# Mutating a nanobody against a DUF4440 domain-containing protein

Target, a DUF4440 domain-containing protein from Pseudomonadota: MDLAAHLLDLETQLHRQDVRADGIALRRLIAEDFFEFGVSGTVWTREAVIEALRGEAFSMREVSDFRLTLLADDVALVTYRGHRVATPHRPSSDSLRSSIWRLREGRWQMQFHQGTPLL

Starting nanobody: QVQLVESGGGLVQAGGSLRLSCGASGTDVSRNVFGWYRQASGKQRELVASITFRGFTEYADSVKGRFTISRDNAKNTVYLQMNSLKPEDTAVYYCKAQKVIDNRLKAYWGQGTQVTVSS

Backbone model:
Amino acid sequence: MDLAAHLLDLETQLHRQDVRADGIALRRLIAEDFFEFGVSGTVWTREAVIEALRGEAFSMREVSDFRLTLLADDVALVTYRGHRVATPHRPSSDSLRSSIWRLREGRWQMQFHQGTPLL
Amino acid sequence: QVQLVESGGGLVQAGGSLRLSCGASGTDVSRNVFGWYRQASGKQRELVASITFRGFTEYADSVKGRFTISRDNAKNTVYLQMNSLKPEDTAVYYCKAQKVIDNRLKAYWGQGTQVTVSS
């Protein structure tokens, strides 16, 4: 499996309901020094994101326009358009997404994520 | 050149079942993310089910528990088993494949198959 397919798989694992409910799985995917600029303007640390995901109602997500840019042998920029499917409690939304993935000790983990709303 | 051909649509009574097939050529189904979409007359196309490279599945709330997406790598085919069909499931159903090529996600669509559910 090439790196782009691997990182697409890792990025989309974070969209899965079972993974978002599993703190062990999330800590394997998200680096300890992770932070995120959320679409609401909130700055999230890894532990804050894991807690927020536990409380969030699930909705299906679609990825389009995915692109990998390898910035260094151990640093990857992932960009894509994300679509969150509407639920009875939340309307659908679209955003542009970016993630920095780092390879450390043989494992890729997300170090940074940012969403930009398309409203 | 990736080609997707849907089949298995038709007319069925409410409460009935139907299985759609998406036959792929020019790619292995195991190397693609697949989605089934539907478009009812006058409405936007919507994602109803997806399956990843690794075989993980997701469903829209409107079809959860009634529809099952699956794949058969030997036949190079993706299926949508639709049970307990309702008149509101009436739509043209499309399969979509997405494959990573040159660090980008490329999308391919089938031509669609009509499903009509009568009361």

The site spanned the target's N-terminal helix and a stretch running from Phe58 into a strand, Glu62 to Leu68. The nanobody's CDR3 lay along that strand, making backbone hydrogen bonds and reaching across to the helix. CDR2 met target Ala5, Leu8, Asp9, Arg16 and Phe58, while framework residues Tyr37 and Leu47 rested against target Glu62. Numbering is sequential along each chain and follows no antibody scheme.

All structures and outcomes were computed rather than measured, with each effect judged by comparing predicted interfaces.

## Round 1: leucine 105 to phenylalanine

When leucine 105 to phenylalanine was introduced into the starting design, predicted binding was greatly weakened. This CDR3 leucine had nestled against target Leu8 and Phe66, sharing a backbone hydrogen bond with the latter. The mutant could not be placed reliably on the target, perhaps because a rigid ring did not fit between helix and strand.

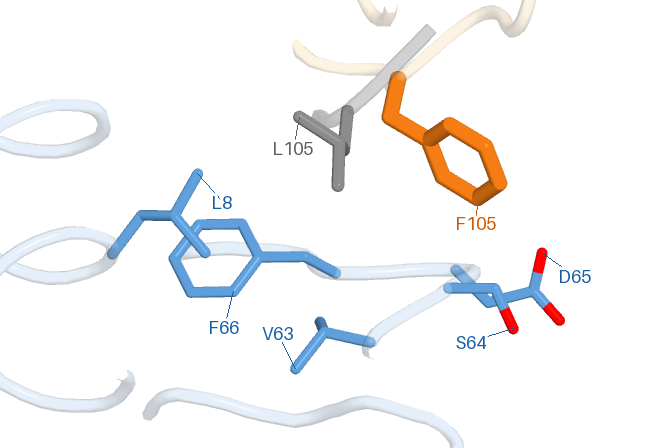
Leucine 105 (old side chain, gray) to phenylalanine (new, orange), laid onto the earlier pose beside target Leu8 and Phe66 (blue). These views use one predicted model apiece and draw its polar contacts as dashes; the description keeps to bonds found in a majority of the models.

## Round 2: asparagine 103 to aspartate

Asparagine 103 to aspartate was predicted to disfavor complex formation and was dropped. Both versions of this CDR3 residue touched target Ala4 and Leu68 and hydrogen-bonded to Leu68 through the backbone, so the contacts did not explain the loss. The two side chains have nearly the same shape, which suggested a cost for placing charge beside nonpolar neighbors.

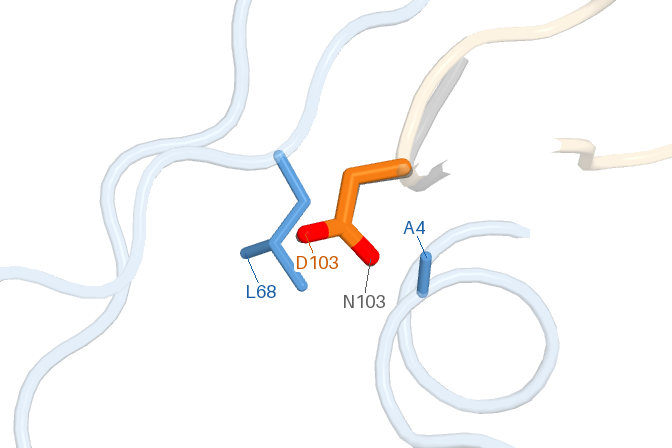
Asparagine 103 to aspartate, with target Ala4 and Leu68.

## Round 3: asparagine 103 to leucine

For asparagine 103 to leucine, the prediction was sharply reduced binding. A hydrophobic side chain might seem a natural partner for target Ala4 and Leu68, yet no dependable binding mode emerged. The asparagine's amide may have helped shape the loop in a way leucine could not.

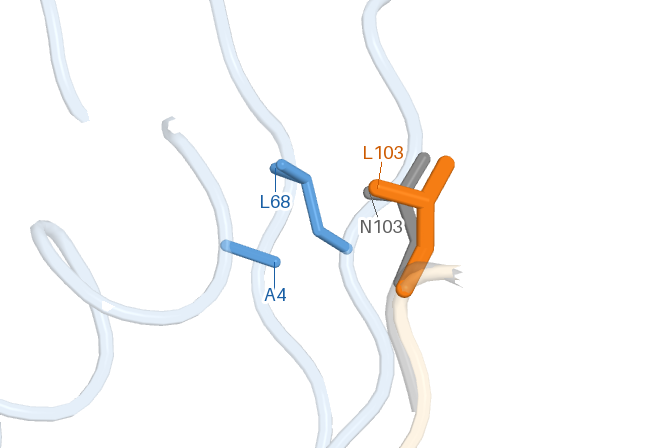
Asparagine 103 to leucine, with target Ala4 and Leu68.

## Round 4: leucine 105 to tryptophan

With leucine 105 changed to tryptophan, binding was expected to be severely compromised. The leucine's fit against target Leu8 and Phe66 gave way to an uncertain placement of the nanobody. As with phenylalanine, the likely problem was too much bulk where the loop had to approach the strand closely.

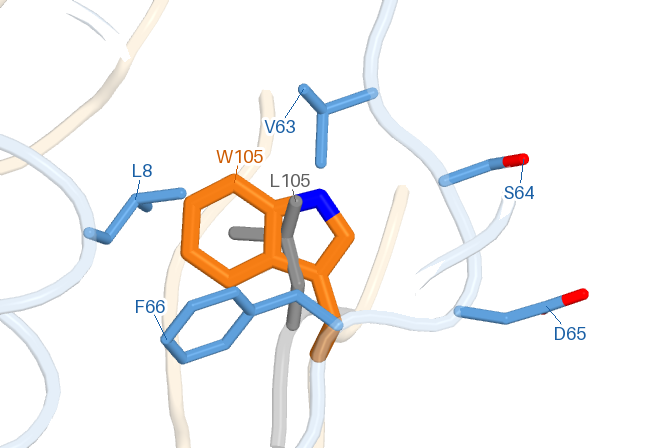
Leucine 105 to tryptophan, laid onto the earlier pose near target Leu8 and Val63 through Phe66.

## Round 5: arginine 54 to tyrosine

For predicted binding, arginine 54 to tyrosine was very harmful. The CDR2 arginine had leaned on target Asp9 and formed a salt bridge with it, whereas the mutant gave no convincing complex. Tyrosine has no positive charge to offer the carboxylate, which plausibly explained the loss. The starting sequence remained the best design so far.

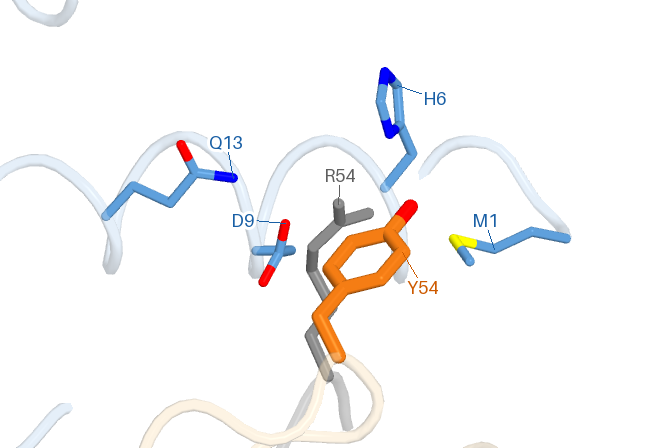
Arginine 54 to tyrosine, with target His6, Asp9 and Gln13.

## Round 6: arginine 54 to lysine and phenylalanine 56 to tyrosine

When arginine 54 to lysine and phenylalanine 56 to tyrosine were introduced together in CDR2, predicted binding improved. Lysine preserved the packing and salt bridge with target Asp9, and tyrosine lay against target Arg16 as phenylalanine had. Aromatic rings generally suit arginine's flat, charged end. The unchanged contacts did not reveal why the pair helped or which mutation mattered. Both were carried forward.

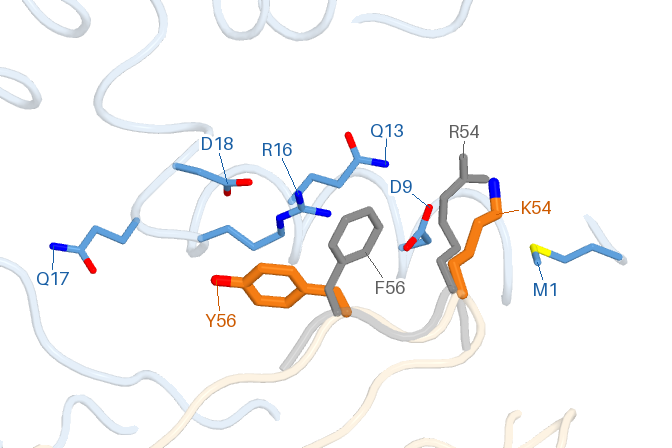
Arginine 54 to lysine and phenylalanine 56 to tyrosine, with target Asp9, Gln13 and Arg16.

## Round 7: tyrosine 59 to lysine

Tyrosine 59 to lysine left modelled complex formation about the same. Either side chain at this CDR2 position only grazed target Met60, so its chemistry probably mattered little to the interface. The tyrosine was retained.

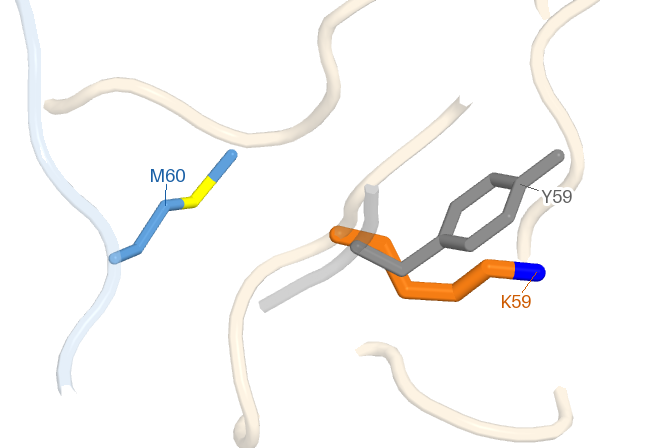
Tyrosine 59 to lysine, with target Met60.

## Round 8: phenylalanine 53 to methionine and arginine 104 to asparagine

For phenylalanine 53 to methionine combined with arginine 104 to asparagine, the prediction was enhanced binding. In CDR2, Phe53 had covered target Ala5 and Leu8, while methionine merely brushed Ala5. In CDR3, Arg104 had put a positive charge beside target Arg67, and asparagine kept that contact without the charge. Relief of repulsion was an attractive explanation, although neither mutation was tested alone. Both joined the best design so far.

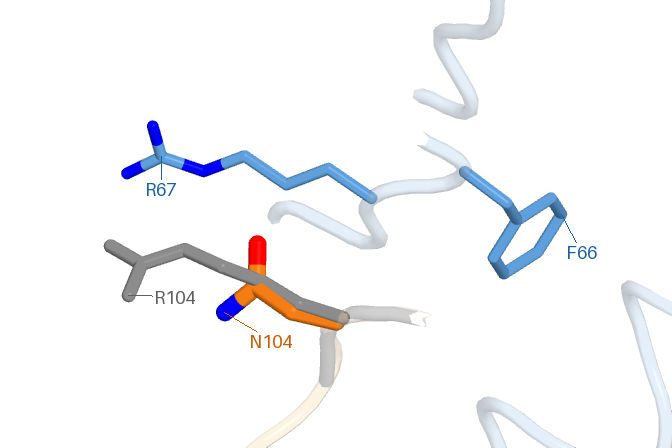
Arginine 104 to asparagine, with target Phe66 and Arg67.

## Round 9: asparagine 103 to tryptophan

With asparagine 103 changed to tryptophan, binding was expected to suffer badly. Asparagine had sat against target Ala4 and Leu68, but the mutant's position could not be trusted. The large indole may have crowded this end of the site or distorted the loop.

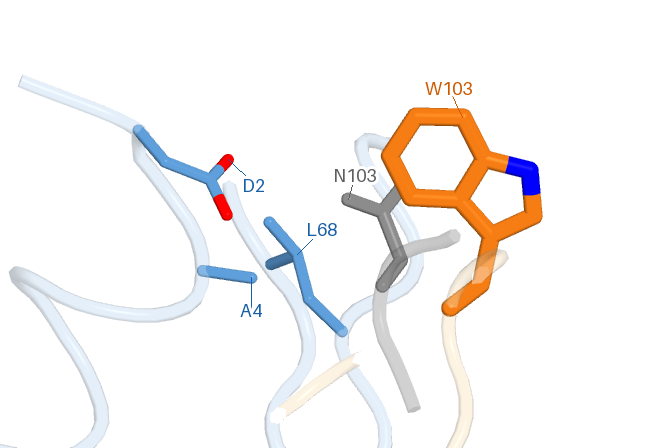
Asparagine 103 to tryptophan, laid onto the earlier pose near target Asp2, Ala4 and Leu68.

## Round 10: tyrosine 56 to glycine and asparagine 103 to leucine

Tyrosine 56 to glycine together with asparagine 103 to leucine was highly detrimental to computed binding. The pair removed the ring facing target Arg16 and the amide beside target Ala4 and Leu68, leaving no well-defined complex. Because the leucine mutation had already done great damage alone in the starting design, this said little about the glycine.

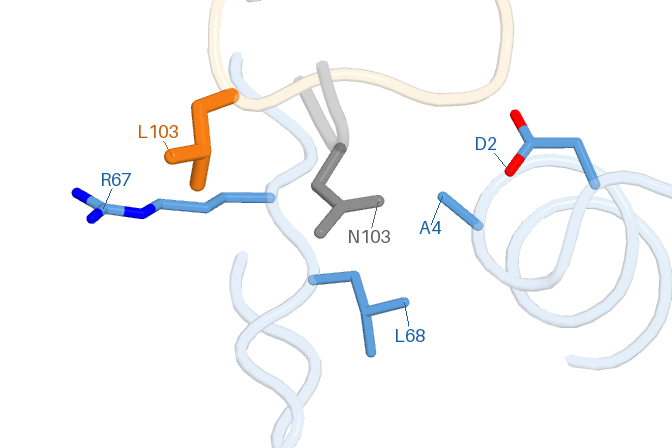
Asparagine 103 to leucine, laid onto the earlier pose near target Ala4, Arg67 and Leu68.

## Round 11: asparagine 103 to glycine

When asparagine 103 to glycine was introduced into the best design so far, predicted binding fell steeply. The backbone hydrogen bond to target Leu68 survived, and binder Leu105 gained a contact with target Val63, but packing against target Ala4 and Leu68 disappeared. The backbone bond alone was apparently insufficient, and glycine may also have loosened the loop. Taken together, the substitutions here pointed to a need for a compact, neutral, polar side chain.

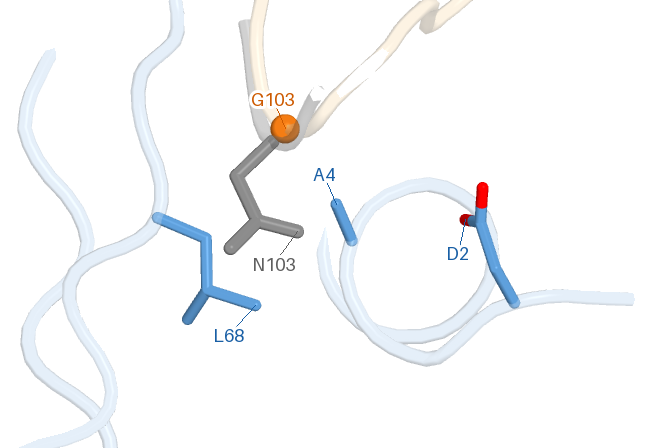
Asparagine 103 to glycine, with target Asp2, Ala4 and Leu68.

## Round 12: asparagine 104 to glutamate and leucine 105 to tyrosine

Asparagine 104 to glutamate with leucine 105 to tyrosine was predicted to strongly disfavor complex formation. Glutamate might have paired with target Arg67, which the asparagine had touched, but it found no consistent partner. Tyrosine lay against target Ser64 and Asp65, giving up the leucine's contacts with Leu8 and Phe66, backbone bond included.

The nanobody also shifted: its Val100 left target Ala5, and its Asn103 lost both target Ala4 and the hydrogen bond to Leu68. This was consistent with the earlier trouble with rings at 105, though the glutamate may have contributed.

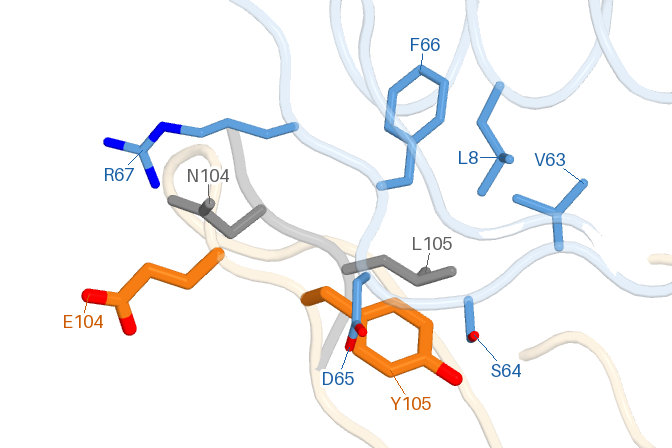
Leucine 105 to tyrosine and asparagine 104 to glutamate, with target Leu8 and Val63 through Arg67.

## Round 13: glutamate 58 to leucine and valine 100 to tyrosine

For glutamate 58 to leucine paired with valine 100 to tyrosine, the prediction was much weaker binding. Glu58 in CDR2 had rested on target Phe58 and Met60, and Val100 in CDR3 on target Ala4 and Ala5. The double mutant had no reliable placement. Tyrosine may have been too large so close to the helix, but the two effects could not be separated.

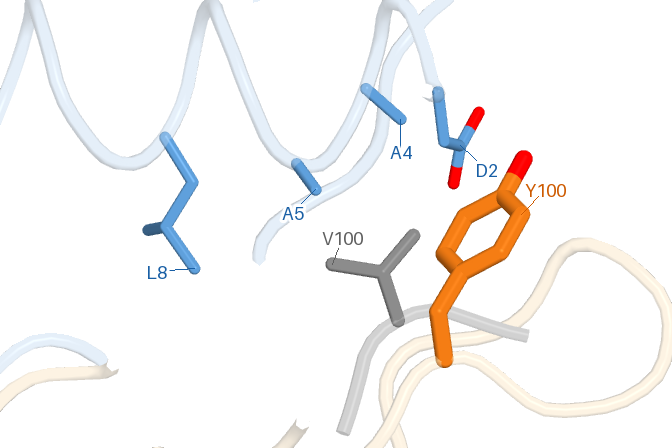
Valine 100 to tyrosine, laid onto the earlier pose near target Ala4, Ala5 and Leu8.

## Round 14: tyrosine 56 to phenylalanine and glutamine 98 to serine

With tyrosine 56 returned to phenylalanine and glutamine 98 changed to serine, binding was expected to be compromised. The phenylalanine still met target Arg16 and also touched Asp18. Gln98 in CDR3 had hydrogen-bonded to the backbone of target Val63, whereas serine, probably too short to reach, made no lasting contact.

Elsewhere, binder Leu105 picked up target Val63, while binder Lys54 and Glu58 lost their packing against target Asp9 and Met60, respectively. The missing hydrogen bond was a plausible cause, but the reversal at 56 could also have mattered. Neither mutation was kept.

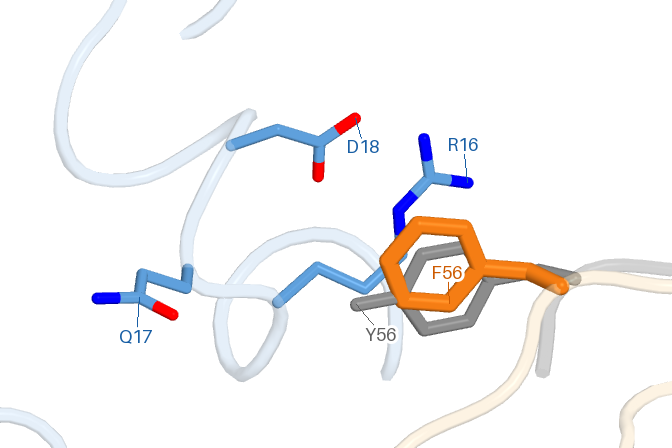
Tyrosine 56 to phenylalanine, with target Arg16, Gln17 and Asp18.

## Round 15: leucine 105 to valine

For modelled binding, leucine 105 to valine was very damaging. Valine held on to target Phe66 through both packing and the backbone hydrogen bond, but no longer reached target Leu8. Since larger rings had also fared poorly, this position seemed to need enough length to bridge strand and helix without extra bulk.

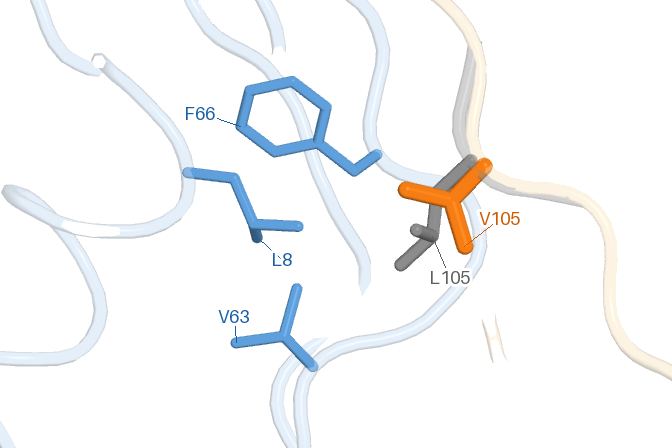
Leucine 105 to valine, with target Leu8, Val63 and Phe66.

## Round 16: valine 100 to isoleucine

When valine 100 to isoleucine was introduced into the best design so far, predicted binding improved. Isoleucine kept the contacts with target Ala4 and Ala5 and extended to Leu8 and Phe66, while framework Leu47 gained a contact with target Val85. The extra carbon probably filled spare hydrophobic space between helix and strand. The mutation was kept.

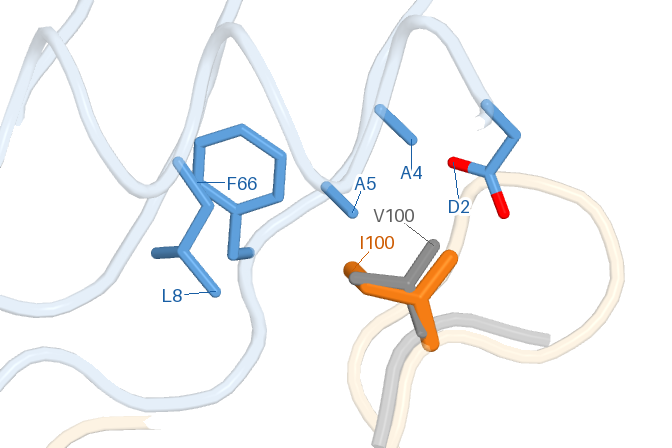
Valine 100 to isoleucine, with target Ala4, Ala5, Leu8 and Phe66.

## The resulting design

Best design overall: QVQLVESGGGLVQAGGSLRLSCGASGTDVSRNVFGWYRQASGKQRELVASITMKGYTEYADSVKGRFTISRDNAKNTVYLQMNSLKPEDTAVYYCKAQKIIDNNLKAYWGQGTQVTVSS

This nanobody carried Met53, Lys54, Tyr56, Ile100 and Asn104 from rounds 6, 8 and 16. It was predicted to bind far better than the starting design, and its interface was modelled with confidence.

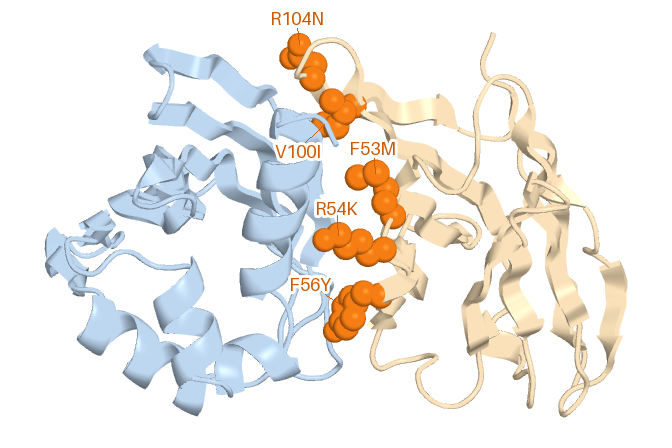
The whole final complex, with the target pale blue, the nanobody pale orange and side chains that differ from the start as orange spheres.

## What this target wants from a binder

The predictions favored a CDR3 hydrogen-bonded along the target strand, with closely fitted aliphatic side chains against target Leu8 and Phe66. That meant leucine at 105 and isoleucine at 100, along with asparagine at 103, which outperformed every replacement tried beside target Ala4 and Leu68.

Around this core, they favored a positive charge at binder position 54 for target Asp9. Paired mutations gave more tentative support to a neutral residue at 104 beside target Arg67, an aromatic ring at 56 against target Arg16, and glutamine at 98 to reach the backbone of target Val63. In the final model, target Glu62 was held by a hydrogen bond from binder Tyr37, packing from Leu47 and a salt bridge from Lys96, none of which was mutated. Binder positions 53 and 59 appeared more forgiving.

The predictions argued against rings or a shorter side chain at 105, against charge, hydrophobic bulk or glycine at 103, against losing the positive charge at 54, and, less certainly, against a large ring at 100.